# Editing a minibinder against a Dyadobacter sigma-70 factor

The target is an RNA polymerase sigma-70 factor from Dyadobacter.

Target sequence: MRVSYEPPLFDDQLAASLLRDDEKAFSEIYNRYWQRLYVFALSKLNDETGAEETIQTVFVDLWQKRRRNQIDNLSSYLYKAVKNKCIDHIRQRLVKDRHEEFLLNTFVDEDMGTEELLALQELKAVIDLSMKQLPEKTREIFKLSRLDGLSVREVSLALSVPQRTVEYHLAHALKVMRGCLRDFIVFGGN

Starting binder sequence: MKEKELKKRIDQLPMNEEGRKKAERVANALIKGLRKNPDSEELSDLMIIFADVVKEELKEEKKQ

The predicted pose of the binder on its target:
Amino acid sequence: MRVSYEPPLFDDQLAASLLRDDEKAFSEIYNRYWQRLYVFALSKLNDETGAEETIQTVFVDLWQKRRRNQIDNLSSYLYKAVKNKCIDHIRQRLVKDRHEEFLLNTFVDEDMGTEELLALQELKAVIDLSMKQLPEKTREIFKLSRLDGLSVREVSLALSVPQRTVEYHLAHALKVMRGCLRDFIVFGGN
Amino acid sequence: MKEKELKKRIDQLPMNEEGRKKAERVANALIKGLRKNPDSEELSDLMIIFADVVKEELKEEKKQ
């Protein structure tokens, strides 16, 4: 089907129609997103076959899990799904490089010391708290950009917001996280 | 690569000795954890966030 639709307003309707097993809605989602998602996957994998397989898997999963998914934002869901598959693919490639790194670090103490474990648990607690303090939009933008590796432009497109808005939210997220970590790390010990 | 840069940035932060030891302990724990479990999304996320905060602290200190 060739239709000149590009309105973000229909994404919520398409996602809702998936719950009703609407194959036309699924085809429209595929047609709307497959090229953008492919370009994103290719930029992460630099492997055309891997990128194609990733896109196929993402859309098969979208259809198969359509009744189990809570899709608040279709674009964000699809980009996150592609990102997760790209990470899996990259991790499989890194097994070879880990073997070489393991040889270089053969004598590293594999037991984390009690103080190091406690410090890591403390860091996790502080970061979890800071993430909960972020406004929902700020948290979503931070996760997509910093944790999931999307560029500012990719986040802007995925969420339909200006790039300068994405940059503002990233700076805000970092400011909140700095505040939460200062008593823990930078200022250390009262 | 990234491990060496993180430790170097921590050394540049204006901290008391106790704070620096804590920051170094956290960095070492993240490095060891990722070497043992490089597939850990949680540890990777923690490392990214911690490194970002350290970098931003250095950036703010240089403004003064």

All structures and outcomes below were computed, and none was measured in an experiment.

## Trial 1: K32A

K32A gave a much poorer predicted binder than the starting design. In the binder's second helix, K32 had rested against target M112 and E116 and formed a salt bridge with E116. Alanine only grazed M112, the pose shifted, and binder R25 also lost contact with E116. This acidic part of the target probably benefits from a long, positively charged side chain. The starting sequence remained the working design.

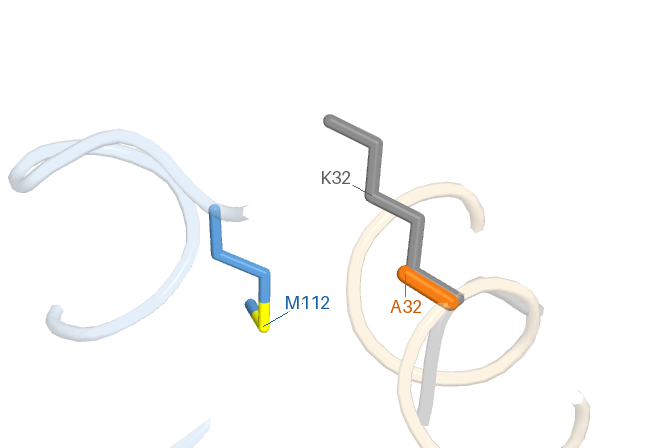
K32A near target M112, with the old side chain in gray, the new one in orange and target residues in blue. These views use one predicted model apiece and draw its polar contacts as dashes; a bond that most other predictions lack is treated as absent in the text.

## Trial 2: E42F/L46I/E60D

The third-helix edits E42F/L46I/E60D made a comparable predicted binder and were not kept. Binder position 42 traded a salt bridge with target K124 for contacts with H99, F102, I127, F142, R146 and L147. Binder I46 kept target I127 but exchanged K124 for M177, while the shorter D60 lost target R178. Gains and losses may have cancelled in the shifted pose.

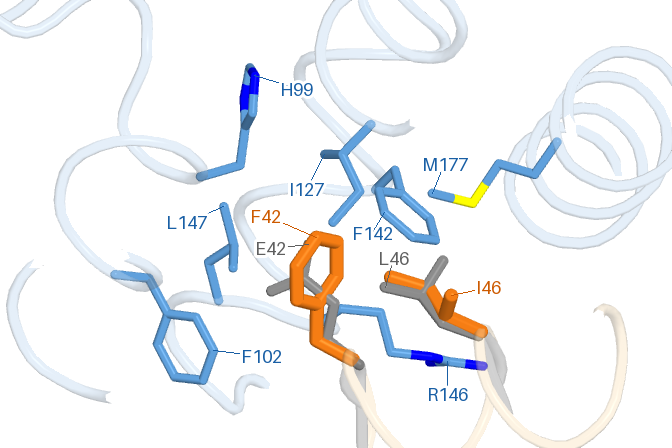
E42F and L46I with target residues including F102, I127, F142 and M177.

## Trial 3: E56A

With E56A, the design was neither a better nor a poorer predicted binder. Alanine at this third-helix position touched target L174 and R178, just as glutamate had. The carboxylate therefore seemed dispensable, despite the neighboring arginine. The working design kept E56.

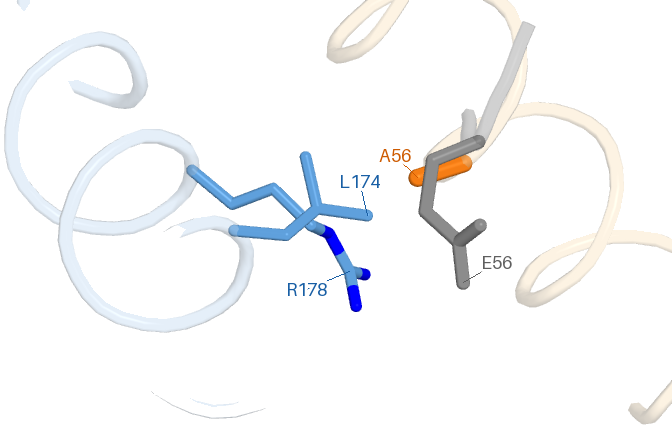
E56A beside target L174 and R178.

## Trial 4: L30K/P38I/E60R

A much poorer predicted binder came from L30K/P38I/E60R, and it was discarded. No reliable pose emerged, so the new contacts were unknown. Binder L30 had lain against target L120 and L123, a hydrophobic surface ill suited to lysine. Binder E60 had touched target R178, which could repel an arginine, while P38 sat in a binder loop without a consistent contact. The edits' separate effects could not be resolved.

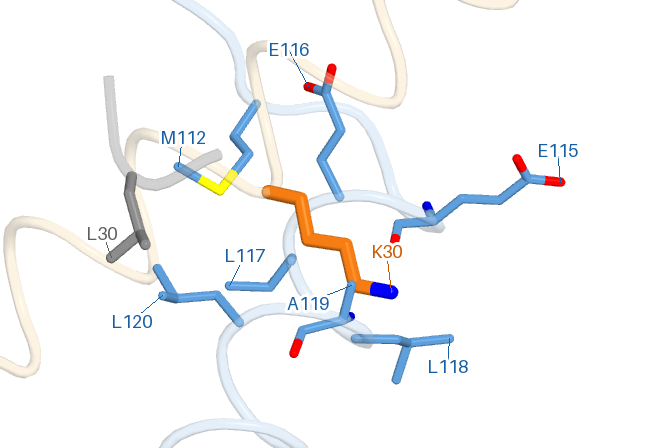
L30K overlaid on the earlier pose, near target residues including E116, A119 and L120.

## Trial 5: G19K

G19K made the design a poorer predicted binder and was dropped. The glycine, in the second helix, had brushed target I185, whereas lysine brushed D183. The pose moved, and binder I48 picked up target K44 and K83 while binder F50 lost target L123. A long side chain may have been hard to fit here without disturbing hydrophobic contacts elsewhere.

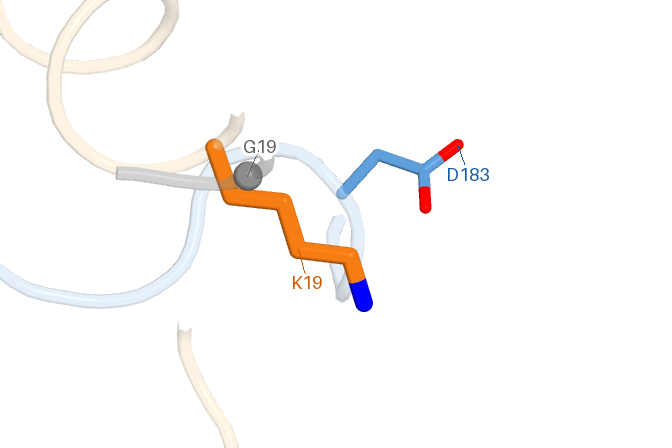
G19K near target D183.

## Trial 6: R25K/A29Y/R35E

The second-helix combination R25K/A29Y/R35E was a far poorer predicted binder. Binder K25 preserved arginine's salt bridge with target E115 but lost A119. Binder Y29 kept target M112 and exchanged E116 for L117 and L120, and position 35 lost its faint contact with target R98.

In the altered pose, the salt bridge between binder K32 and target E116 disappeared, as it had in trial 1. The bulky tyrosine may have displaced the helix, though it was not tested alone. None of these edits was retained.

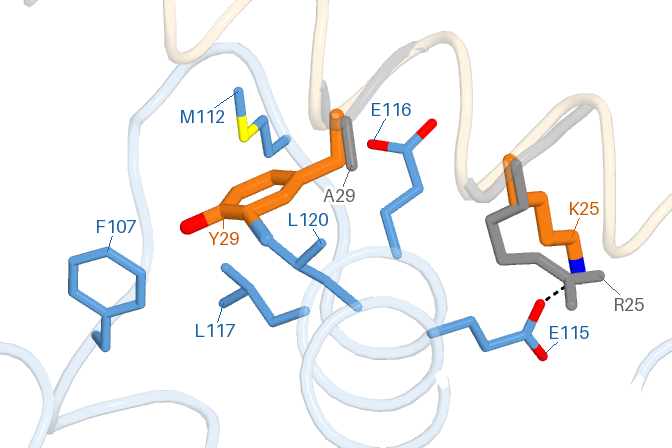
A29Y and R25K with target residues including M112, E115, E116 and L120.

## Trial 7: I48D

I48D produced a much poorer predicted binder and was set aside. In the third helix, I48 had leaned against target R146. Aspartate might have paired with that arginine, but it made no lasting target contact. As the pose shifted, binder I49 lost target L147 and binder E42 lost its salt bridge with target K124. The site apparently needed isoleucine's nonpolar bulk more than an opposite charge.

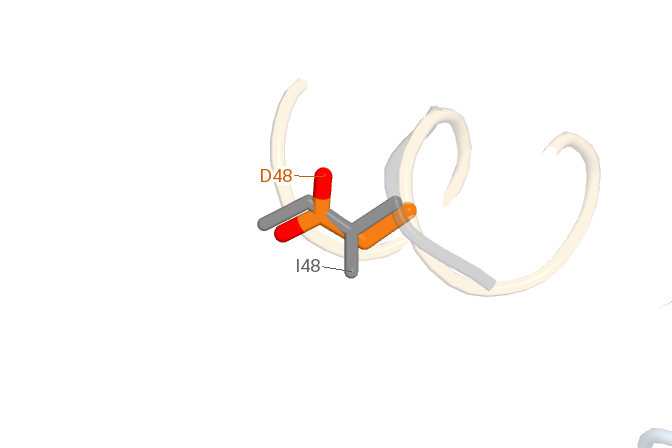
A close-up of I48D, with no target residue near enough to be drawn.

## Trial 8: D52Y

D52Y yielded an essentially equivalent predicted binder. Binder D52, in the third helix, had formed a salt bridge with target R146. Tyrosine hydrogen-bonded to that arginine and lay against target F142 and L174, while the pose adjusted and binder E56 lost target R178. Aromatic contact plus a hydrogen bond appeared to be a fair substitute for the charge pair. D52 stayed in the working design.

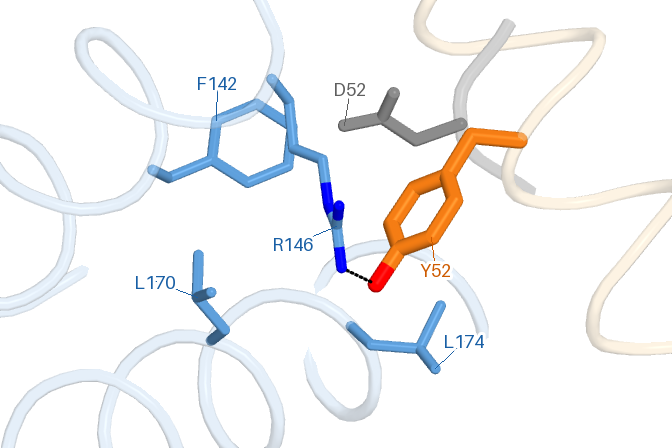
D52Y among target F142, R146, L170 and L174.

## Trial 9: K36E

After K36E, the design was a poorer predicted binder, so lysine was retained. K36, in the second helix, had only skimmed target D109, D111 and M112. Glutamate had no persistent contact, and the pose changed. Reversing the charge beside this acidic stretch plausibly turned attraction into repulsion, which can act without close packing.

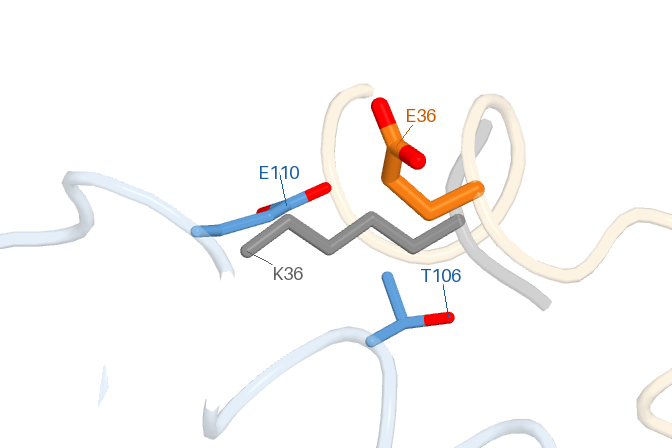
K36E near target T106 and E110.

## Trial 10: E56Y

The E56Y variant was about as good a predicted binder as the working design and did not replace it. Tyrosine maintained the contacts with target L174 and R178. In a shifted pose, binder L13 and V53 reached target F187, and binder E60 lost target R178. Small and large side chains had now both been tolerated at position 56.

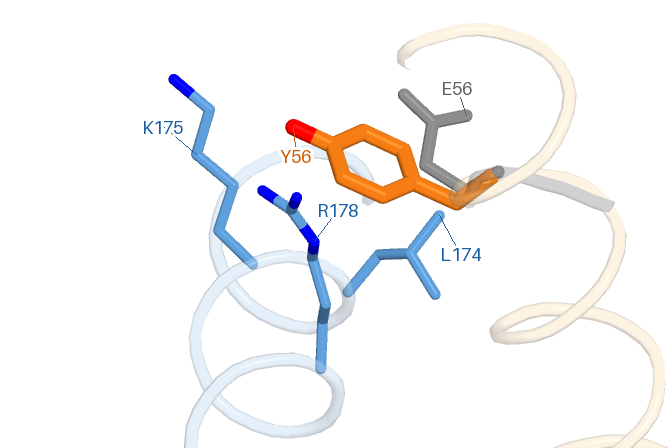
E56Y beside target L174, K175 and R178.

## Trial 11: E56Q

E56Q resulted in a poorer predicted binder and was not adopted at this point. Glutamine still touched target R178 but no longer L174. Loss of charge was an unlikely explanation, because uncharged alanine and tyrosine had been tolerated. Both had preserved the L174 contact, so its loss may have mattered, although the contacts did not show why glutamine gave it up.

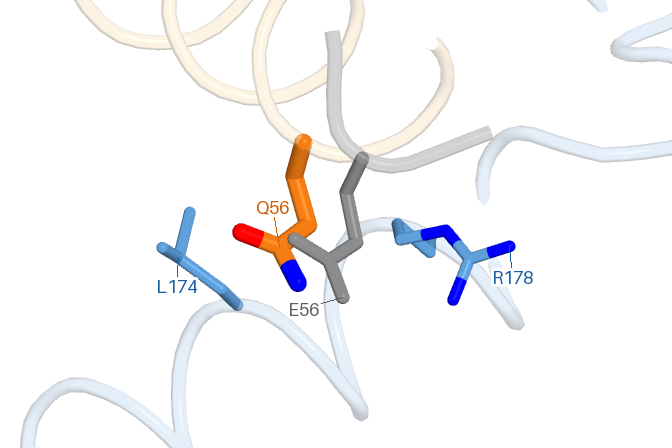
E56Q with target L174 and R178.

## Trial 12: D39E

D39E left the design a similar predicted binder and was not carried forward. Neither acid engaged the target consistently from this loop between the second and third helices. Binder V53 gained a contact with target F187, to no evident benefit. Lengthening a side chain outside the interface seemed to matter little.

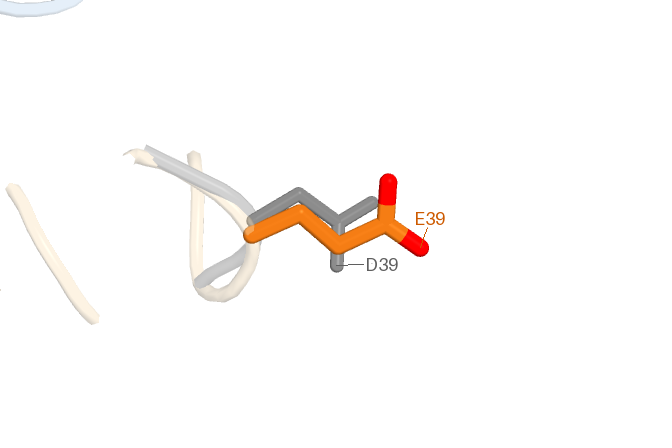
A close-up of D39E, with no target residue within drawing range.

## Trial 13: N28E

The design carrying N28E was no better or poorer a predicted binder, and N28 was kept. This second-helix asparagine had just grazed target E116, and glutamate placed a like charge near it. The pose shifted, bringing binder E42 against target F102. Any repulsion was apparently minor or offset, perhaps because position 28 lay at the edge of the interface.

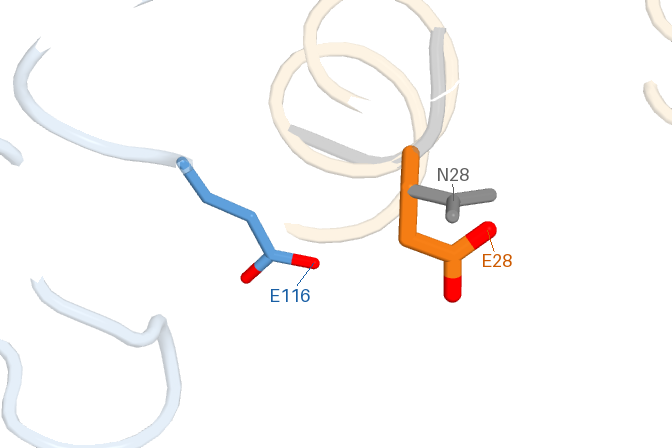
N28E near target E116.

## Trial 14: R25T/A29F/L46R

R25T/A29F/L46R gave a far poorer predicted binder and was rejected. The complex could not be modelled with confidence, leaving only the old contacts as a guide. Threonine could not reproduce the salt bridge from binder R25 to target E115. Phenylalanine added bulk where binder A29 had fitted against target M112 and E116. Arginine brought a positive charge where binder L46 had met target K124 and I127. Any of these could have contributed.

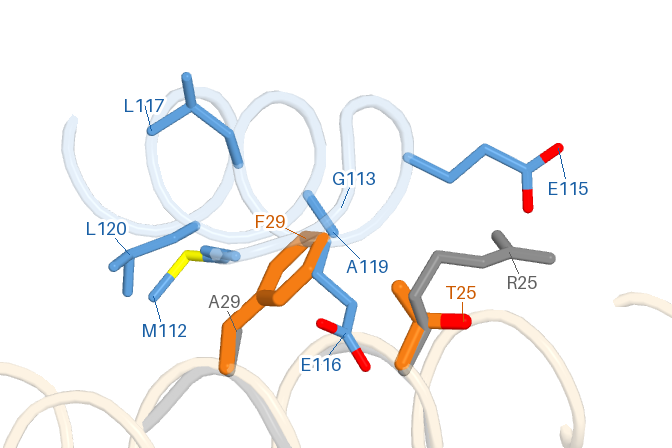
A29F and R25T overlaid on the earlier pose, with target residues including M112, E115, E116 and A119.

## Trial 15: L30W

L30W alone was enough to make a much poorer predicted binder. Tryptophan touched the same target residues as leucine, L120 and L123, but the pose moved and binder N28 came against target E116. The large, rigid ring probably fitted badly where leucine had nestled, which suggested that shape mattered here along with hydrophobicity. The working design kept L30.

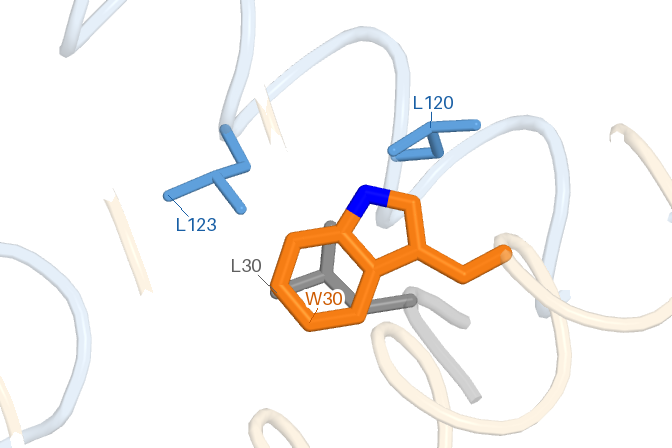
L30W against target L120 and L123.

## Trial 16: D39N/E42I/L46M

Together, D39N/E42I/L46M made a poorer predicted binder and were discarded. Binder position 39 stayed clear of the target. Binder I42 touched target L147 in place of the salt bridge with K124, and binder M46 kept target I127 while trading K124 for L123 and M177.

The pose shifted, binder D45 gained a salt bridge with target R146, and binder V26 lost target L123. The K124 bridge had also vanished in trial 2 without a net penalty, so its loss was not a sufficient explanation.

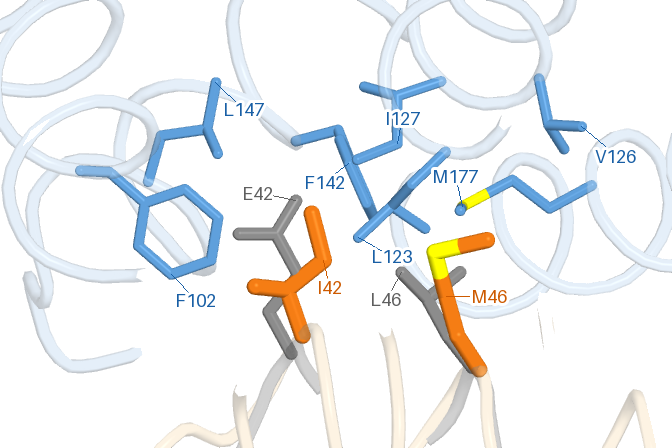
L46M and E42I with target residues including L123, I127, L147 and M177.

## Trial 17: M15L

M15L gave a better predicted binder and became the working design. In the loop before the binder's second helix, methionine had touched target V186, whereas leucine rested against target F187. Its branched, less flexible side chain may have fitted this hydrophobic loop near the target's C-terminus more snugly.

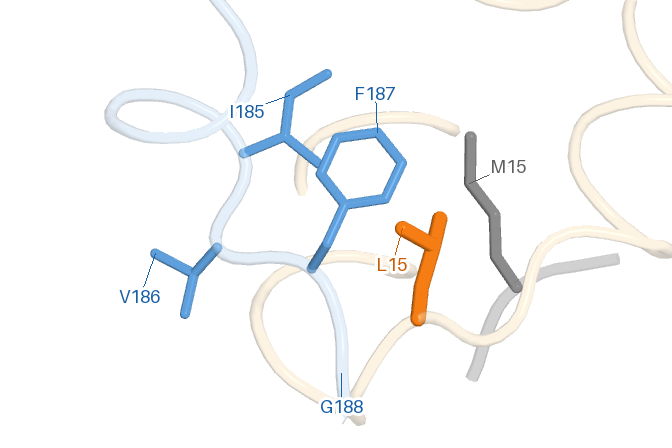
M15L beside target I185, V186, F187 and G188.

## Trial 18: V26Y/V53I/E56Q

Added to the M15L design, V26Y/V53I/E56Q produced a better predicted binder, and all three edits were kept. Binder V26, in the second helix, had touched target A119, L123 and F184. Tyrosine retained A119 and L123, exchanged F184 for I185, and reached E122 with a hydrogen bond. Binder R25 gained a salt bridge with target E122 as binder K22 lost its own. In the third helix, I53 kept valine's contacts with target M177, R178 and L181.

Binder Q56 touched only target R178, but so had E56 in the M15L design, so the L174 contact lost in trial 11 was no longer at stake. Tyrosine's mixed nonpolar and polar contacts offered a plausible reason for the gain, but no variant isolated its contribution.

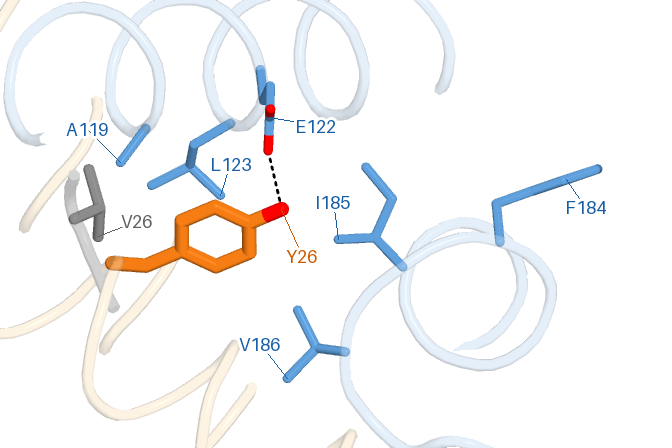
V26Y with target residues including A119, E122, L123 and I185.

## The final design

The best design carried M15L/V26Y/V53I/E56Q. It was a much better predicted binder than the starting design, and its interface was modelled with confidence.

Final binder sequence: MKEKELKKRIDQLPLNEEGRKKAERYANALIKGLRKNPDSEELSDLMIIFADIVKQELKEEKKQ

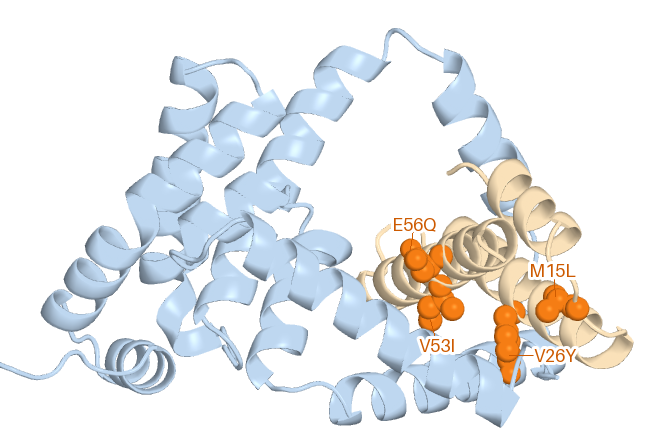
The final complex, with the target in pale blue, the binder in pale orange and the side chains that differ from the start as orange spheres.

## What this target wants from a binder

The predictions favored a closely fitted hydrophobic core. Binder L30, L43, L46, I49, F50 and I53 covered target L120, L123, I127, F142, M177 and L181, though several were never varied alone. Position 30 suited leucine, position 48 suited isoleucine against target R146 and L147, and leucine at 15 suited target F187. Tyrosine at 26, bridging nonpolar surface and target E122, was favored as part of a combination.

Around that core, the predictions favored complementary charges. Binder K32 and K36 faced the acidic region spanning target D109 to E116, and binder R25 paired with target E122. On the other helix, binder E42, D52 and E57 paired with target K124, R146, and R178 and R182, respectively, although the pairs at 42 and 52 appeared replaceable by aromatic contacts. Binder positions 28 and 39 tolerated glutamate, and 56 accepted alanine or tyrosine, while glutamine there fared differently in different backgrounds.

The predictions argued against trimming binder K32 to alanine, reversing the charge at 36, or placing aspartate at 48, tryptophan at 30 or lysine at 19. Aromatic rings at 29 and positive charges at 30 or 46 also looked risky, but that evidence came only from combined edits.